# A nanobody meets argininosuccinate lyase

The target was an Acetobacteraceae protein annotated as argininosuccinate lyase, possibly just one domain of it. The binding site lay mostly along β-strands, with a few loops, and mixed hydrophobic side chains with several arginines.

Target sequence: MRRRRLAILATAMLLSPLAAGGAQAQSRLDFSLANSTGYEINEVYVSPTSADAWGSDVLGQDTLPAGRATGIRFNPAASTCRWDMKVVYADGDTSEWRNLDLCRISRITLFWNRQAGTTRAVTE

Starting nanobody: EVQLVESGGGLVQTGGSLRLSCTASGSILSLFVMGWYRQVPGTQYELVAGILSSGTIVYEDSVKGRFTISRDNAKNTLYLQMNSLKPEDTGMYYCAGMDEEDGKQSWGQGTQVTVSS

Structure prediction before any mutation:
């Protein structure tokens, strides 16, 4: 009797955040990634800055062609703000950015910097 | 899809100035990454100057202090004022913008800038 009542109350209290996973659930970490480099990006990785390993390619089987933008979505349960990002180009070259504050960034635009031979990320 | 038309290119001597114009067929407010690009032969396009939707302005390092990007929303026109031109600024200059709705970049046909020594 008491455990069923407590389970009912706990189930009602647990219906709120994660189990409800509503269609409108958005993460503050979500951002738009725009590819203005002129090069196709095959893979994109993001991981918490505290992590020592990259996760899965967030593009999956898709690429991010030159002149295209896509949304990068996060699990709404993710709570940390500081993330690293790596992009892998079609030729296998990479670019990395560390310690991005994704709690304050909504868009990252990538530009090619020919003088430096690197991709420049501009956040906003 | 917004159409973009560039003008203002030409032949100029080192130290000279040019003003490029880019007129959009629709409202440029729908474009969130708008800028001027140039192509170095044998490579991809590179950004010269851009205005993001936030108003953030970006310049390629070699043009900073010499070039000024601006926009007139009432005229749906993007400008690039190019001062203190150098021979290495020679190239085909393109206006481009990325549509916020479909995430696709639209390009003009380009205008040639030639800087003679």
């Amino acid at each position: 009797m008491r455990r069923r009542r407590l389970a009912i109350l706990a189930t009602a209290m647990l219906l709120s955040p994660l189990a409800a996973g509503g269609a409108q659930a958005q993460s503050r970490l979500d951002f738009s990634l725009a590819n203005s480099t002129g090069y196709e990006i095959n893979e994109v990785y993001v991981s918490p800055t505290s992590a020592d390993a990259w996760g899965s390619d967030v593009l999956g089987q898709d690429t991010l062609p030159a002149g295209r933008a896509t949304g990068i979505r996060f699990n709404p349960a993710a709570s940390t703000c500081r993330w690293d990002m790596k992009v892998v180009y079609a030729d296998g070259d990479t670019s990395e950015w560390r310690n991005l504050d994704l709690c304050r960034i909504s868009r990252i635009t990538l530009f090619w910097n020919r003088q430096a031979g690197t991709t420049r990320a501009v956040t906003e | 899809e917004v159409q973009l038309v560039e003008s203002g290119g030409g032949l100029v001597q080192t130290g000279g100035s040019l003003r490029l114009s880019c007129t959009a067929s629709g409202s440029i407010l729908s474009l969130f990454v708008m800028g001027w690009y140039r192509q170095v032969p044998g490579t991809q396009y590179e950004l010269v100057a851009g205005i993001l939707s936030s108003g953030t302005i970006v310049y390629e390092d070699s043009v900073k202090g010499r070039f000024t990007i601006s926009r007139d929303n009432a005229k749906n026109t993007l400008y690039l004022q190019m001062n203190s031109l150098k021979p290495e600024d020679t190239g085909m200059y393109y206006c481009a913008g990325m549509d916020e709705e479909d995430g696709k970049q639209s390009w003009g046909q380009g205008t040639q800038v030639t800087v003679s020594s």

Numbering runs sequentially along each chain rather than by an antibody scheme. All structures and binding outcomes here were predicted, with no experiments behind them.

A script mutated the nanobody, building each variant on the best design so far, called the baseline.

## Backbone contacts in CDR2 and CDR3

Y59->L/K104->F changed a CDR2 residue whose backbone hydrogen-bonded to target R120 and a CDR3 residue lying against target R68. According to the prediction, the pair made the binder worse at holding the target. Both contacts survived, though binder V33 lost touch with target T109. Neither mutation could be blamed individually.

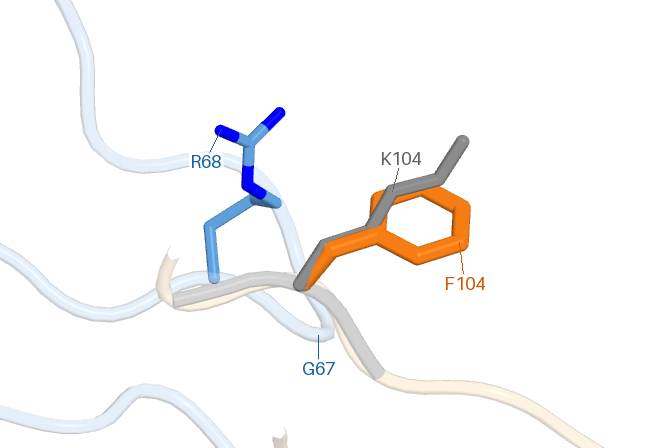
K104->F near target G67 and R68, with the old side chain gray, the new one orange and target residues blue. Only one of the repeated predictions is pictured each time, with dashes for its possible hydrogen bonds; the text counts only contacts that most of the models share.

D102->Q/G103->V altered neighbors in CDR3: D102 grazed target R68, and G103 shared a backbone hydrogen bond with target A69. Predicted affinity fell far below the baseline's. The complex could no longer be modelled with confidence. Valine may have strained a loop shaped around glycine, but losing the aspartate could also have mattered.

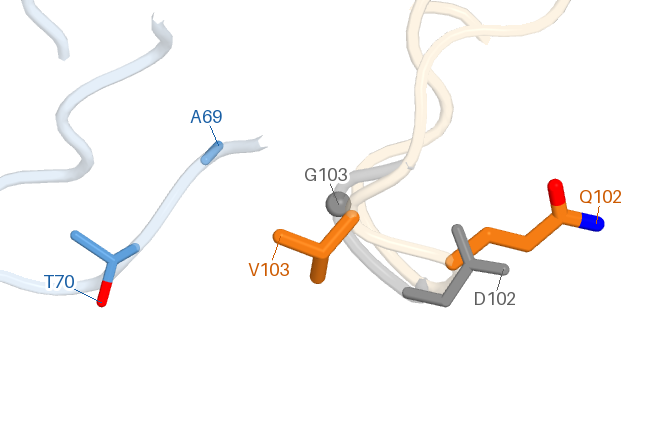
D102->Q/G103->V beside target A69 and T70.

Y59->L alone revisited the residue whose backbone bonded to target R120. With it, the binder was expected to bind about as before. L59 only brushed R120, so that bond seemed dispensable, and the earlier loss probably came from K104->F or the combination. The starting design remained the baseline.

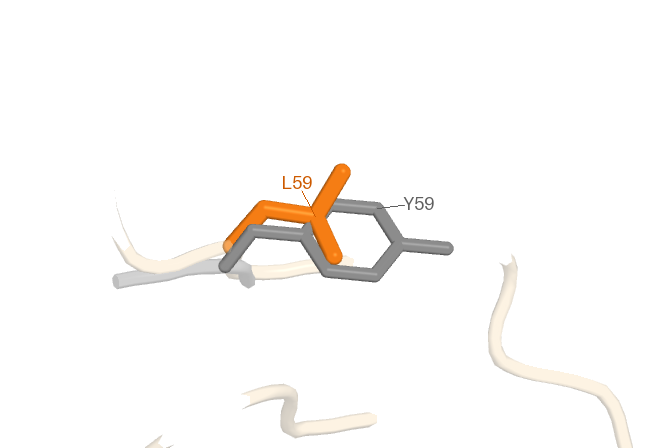
Y59->L, with no target residue close enough to draw.

## Around target V122 and G67

T56->I replaced a CDR2 threonine that just reached target V122. The prediction had this binder holding the target better, and it became the baseline. I56 settled against V122, plausibly because an all-hydrocarbon side chain suits valine better than a hydroxyl does. Nearby, binder V58 gained contact with target F111, while binder Y37 and E60 bonded to the backbones of target S36 and R114. Some contacts went, including binder S53's hydrogen bond to target R107.

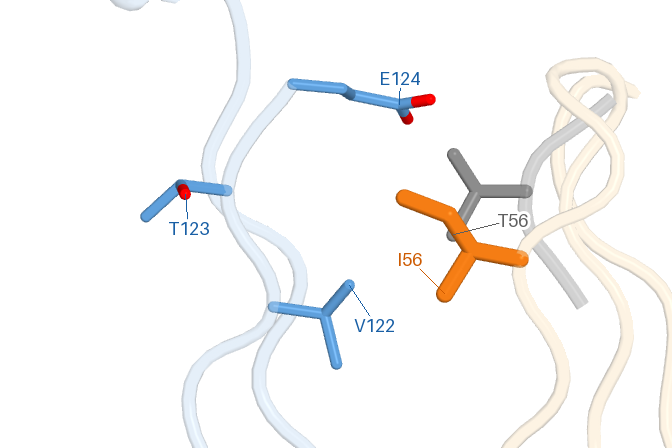
T56->I beside target V122, T123 and E124.

G103->R/Q105->M changed two CDR3 residues that gripped a target strand through backbone bonds, G103 at R68 and A69, and Q105 at G67. Computed affinity improved, and both mutations were carried forward. The A69 and G67 bonds persisted, while R103 added packing against A69 and M105 reached target S36. Covering more surface around the paired backbones may have helped, though the credit could not be divided.

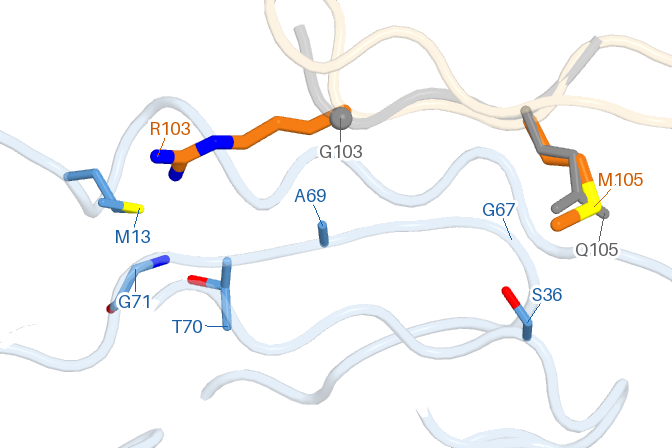
G103->R/Q105->M near target S36, G67 and A69, with the old binder laid onto the new pose.

## Target E124 and the G67 to A69 strand

S54->R replaced the CDR2 serine that hydrogen-bonded to target E124. The modelled binder bound less avidly. Despite its opposite charge, R54 only skimmed E124, and binder I56 and V58 came away from target V122 and F111. The longer side chain probably shifted CDR2.

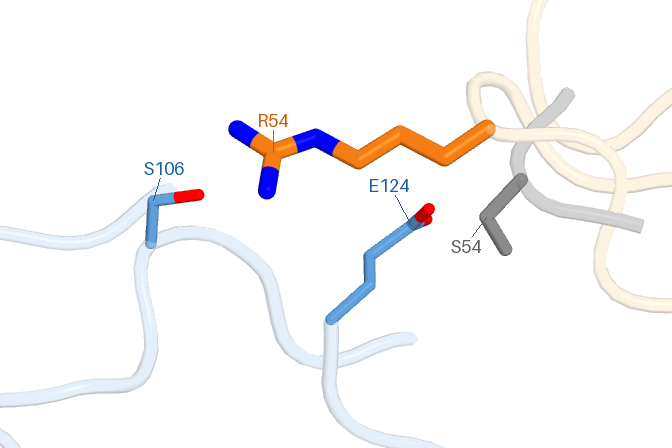
S54->R near target S106 and E124.

M98->G removed a CDR3 side chain that rested across target A34, G67, R68 and A69. According to the prediction, the binder became far worse at holding the target. No reliable binding arrangement emerged. Methionine had likely filled a central space that glycine left empty.

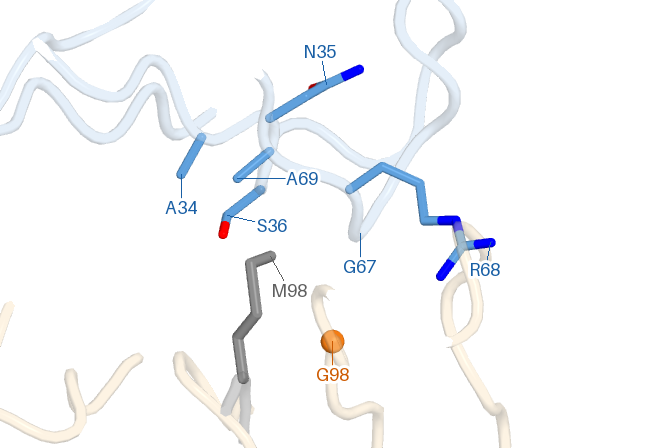
M98->G with target A34 and G67 to A69.

K104->Y swapped out the lysine lying against target R68. Predicted affinity held about level, and the baseline stood. Y104 kept the R68 contact, and binder E60 and D61 now touched target N113. A ring could apparently be accommodated here, cautioning against blaming aromaticity for the earlier phenylalanine result.

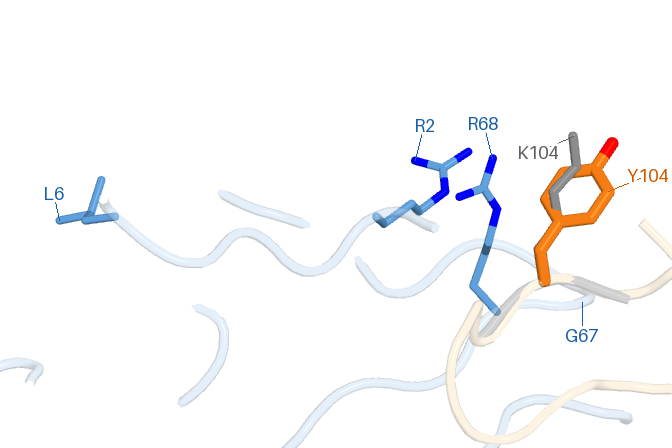
K104->Y near target G67 and R68.

R103->I changed the residue that both leaned on target A69 and bonded to its backbone. With this mutation, the binder was expected to bind less avidly. I103 kept the bond but lost the packing. Isoleucine branches close to the backbone, like the valine tried here earlier, and that shape may fit poorly.

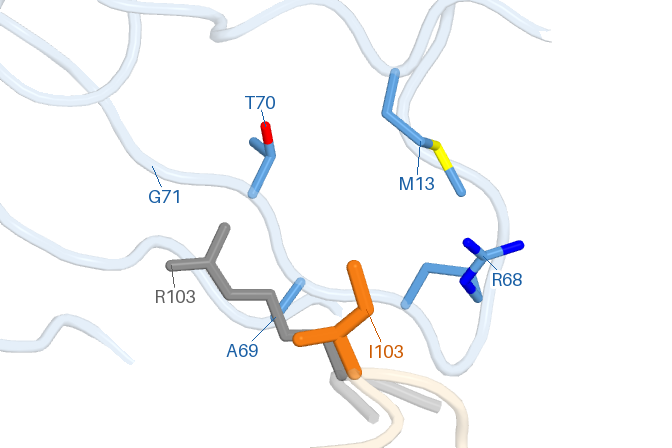
R103->I beside target R68 to G71.

S54->D/K104->R replaced the serine bonded to target E124 and the lysine against target R68. The prediction made this binder far worse at holding on. D54 put a negative charge beside E124, and R104 a positive one beside R68. Repulsion was a likely cause, perhaps mainly at 54, since 104 was already positive, but neither mutation was tested alone.

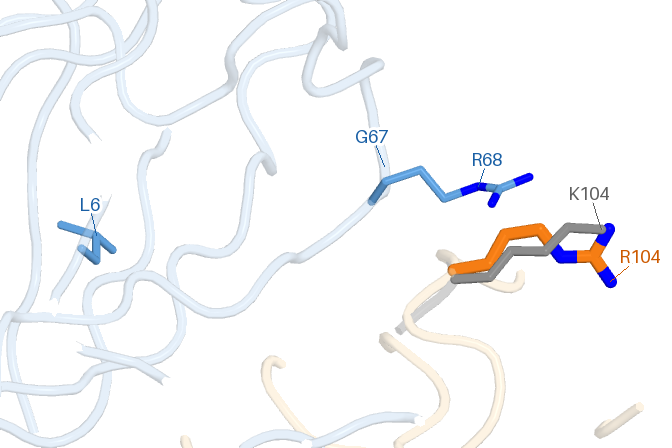
K104->R near target L6, G67 and R68.

M98->Q put a polar residue of similar length in place of the methionine spanning target A34 and G67 to A69. Computed affinity dropped far below the baseline's. As with glycine, no trustworthy complex formed. Length alone seemed insufficient, suggesting that this spot needed methionine's hydrophobic character too.

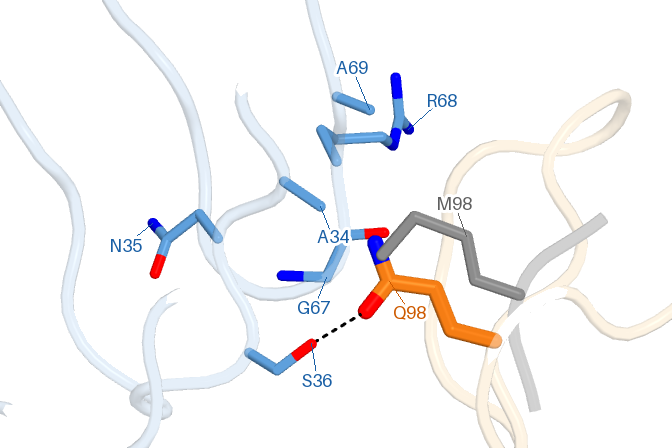
M98->Q with target A34 and G67 to A69.

S54->K exchanged the serine bonded to target E124 for a flexible, positive side chain. The modelled binder bound less avidly. K54 hydrogen-bonded to target S106 and reached E124 through a backbone bond, but formed no salt bridge. Binder I56 and V58 again lost target V122 and F111, which probably outweighed the gains.

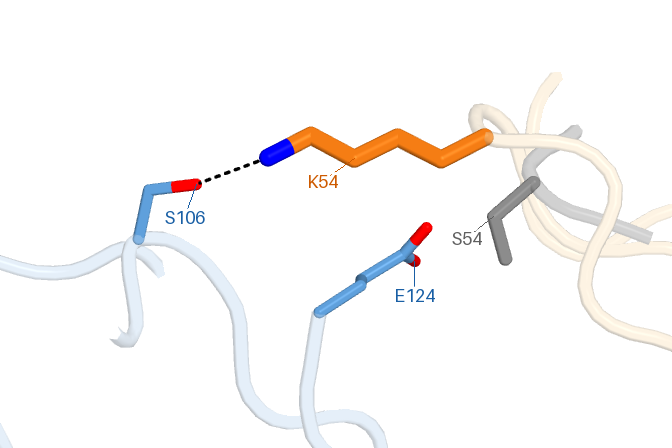
S54->K near target S106 and E124.

S54->Y kept a hydroxyl at the position bonded to target E124, but mounted it on a ring. According to the prediction, the binder held the target far worse. Y54 hardly reached E124. Binder S53 took over the hydrogen bonding, yet the same I56 and V58 contacts vanished. All three bulky replacements thus appeared to disturb CDR2's hydrophobic packing.

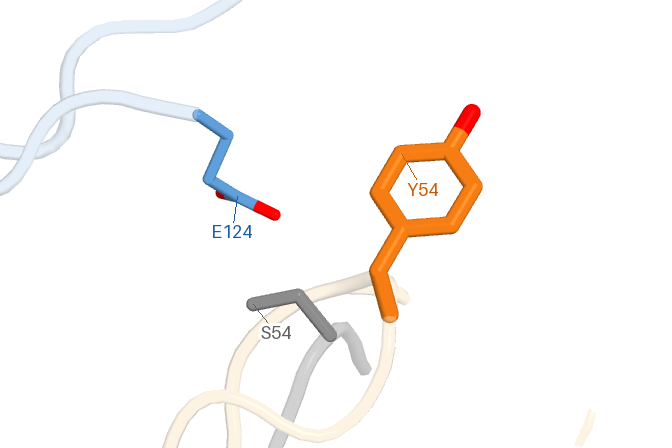
S54->Y near target E124.

## CDR3's acidic residues and target R107

D99->S changed a residue with no persistent target contact. Predicted affinity improved, and this variant became the baseline. S99 made no steady contact either, and binder M98 lost target A34, so the contacts did not explain the gain. An effect on loop shape was one possibility.

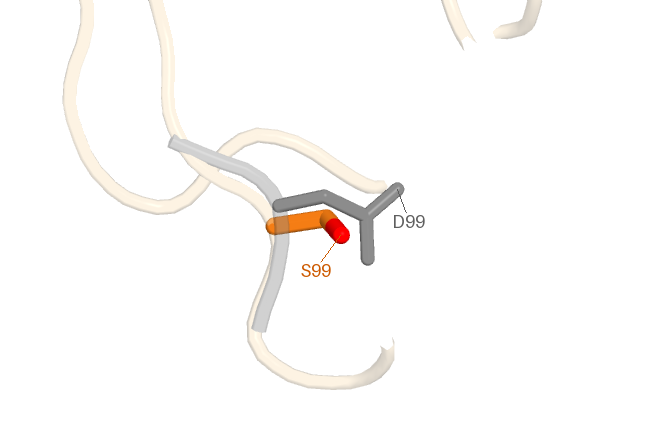
D99->S, with no target residue close enough to draw.

E100->D shortened the side chain that formed a salt bridge with target R107. The binder was expected to bind much as before, and the baseline stayed. D100 kept the bridge, and binder D61 gained one with target R120. Either acid apparently had enough reach.

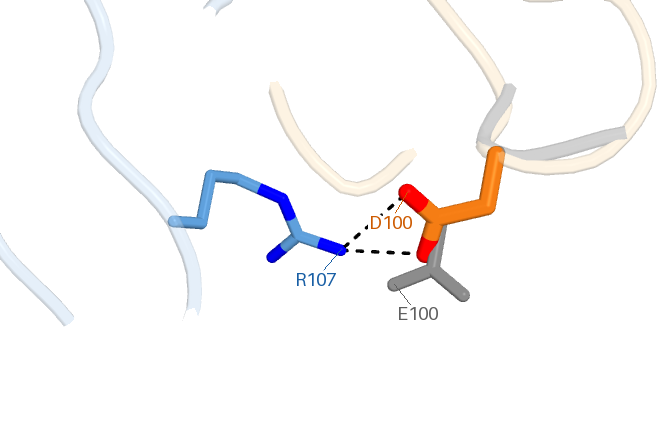
E100->D beside target R107.

E100->D/R103->L changed both the partner of target R107 and the arginine against target A69. The prediction found the binder about equally good at holding the target, so neither mutation was kept. The salt bridge persisted, and L103 retained both the packing and the backbone bond at A69, adding a backbone bond to target R68. Leucine branches farther out than isoleucine, so shape seemed to matter more than charge at 103.

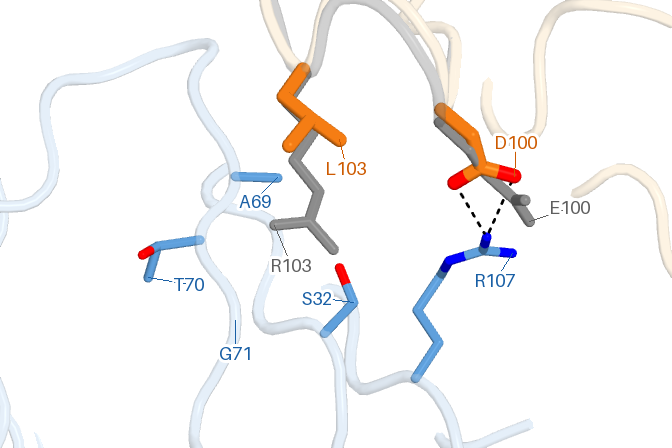
E100->D/R103->L near target A69, T70 and R107.

## What the target wants

The best design carried T56->I/D99->S/G103->R/Q105->M. It was predicted to bind far better than the start, with moderate confidence in the modelled interface.

Final nanobody: EVQLVESGGGLVQTGGSLRLSCTASGSILSLFVMGWYRQVPGTQYELVAGILSSGIIVYEDSVKGRFTISRDNAKNTLYLQMNSLKPEDTGMYYCAGMSEEDRKMSWGQGTQVTVSS

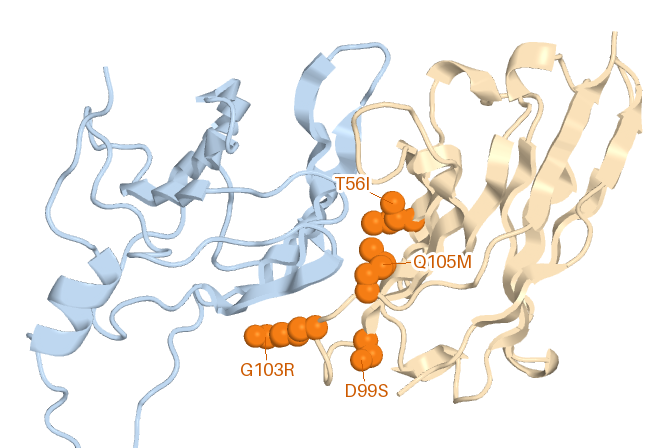
The final complex, with the target pale blue, the binder pale orange and side chains that differ from the start as orange spheres.

In CDR3, the predictions favored methionine at 98 against target G67 and R68, and backbone pairing from 103 and 105 to target A69 and G67. Arginine at 103 and methionine at 105 helped as a pair, and leucine at 103 also appeared acceptable. Either acid at 100 could pair with target R107. Serine beat aspartate at 99 for unclear reasons, and 104 accepted lysine or tyrosine.

In CDR2, the predictions favored a small, neutral serine at 54 for target E124 and a hydrophobic isoleucine at 56 for target V122. Binder V33, L47, L52 and V58 surrounded target F111, and framework E46 formed a salt bridge with target R114, though none of these was mutated.

The predictions argued against glycine or glutamine at 98 and bulky residues at 54, even those with a complementary charge. More tentatively, they disfavored an acid beside target E124 and side chains that branch close to the backbone at 103.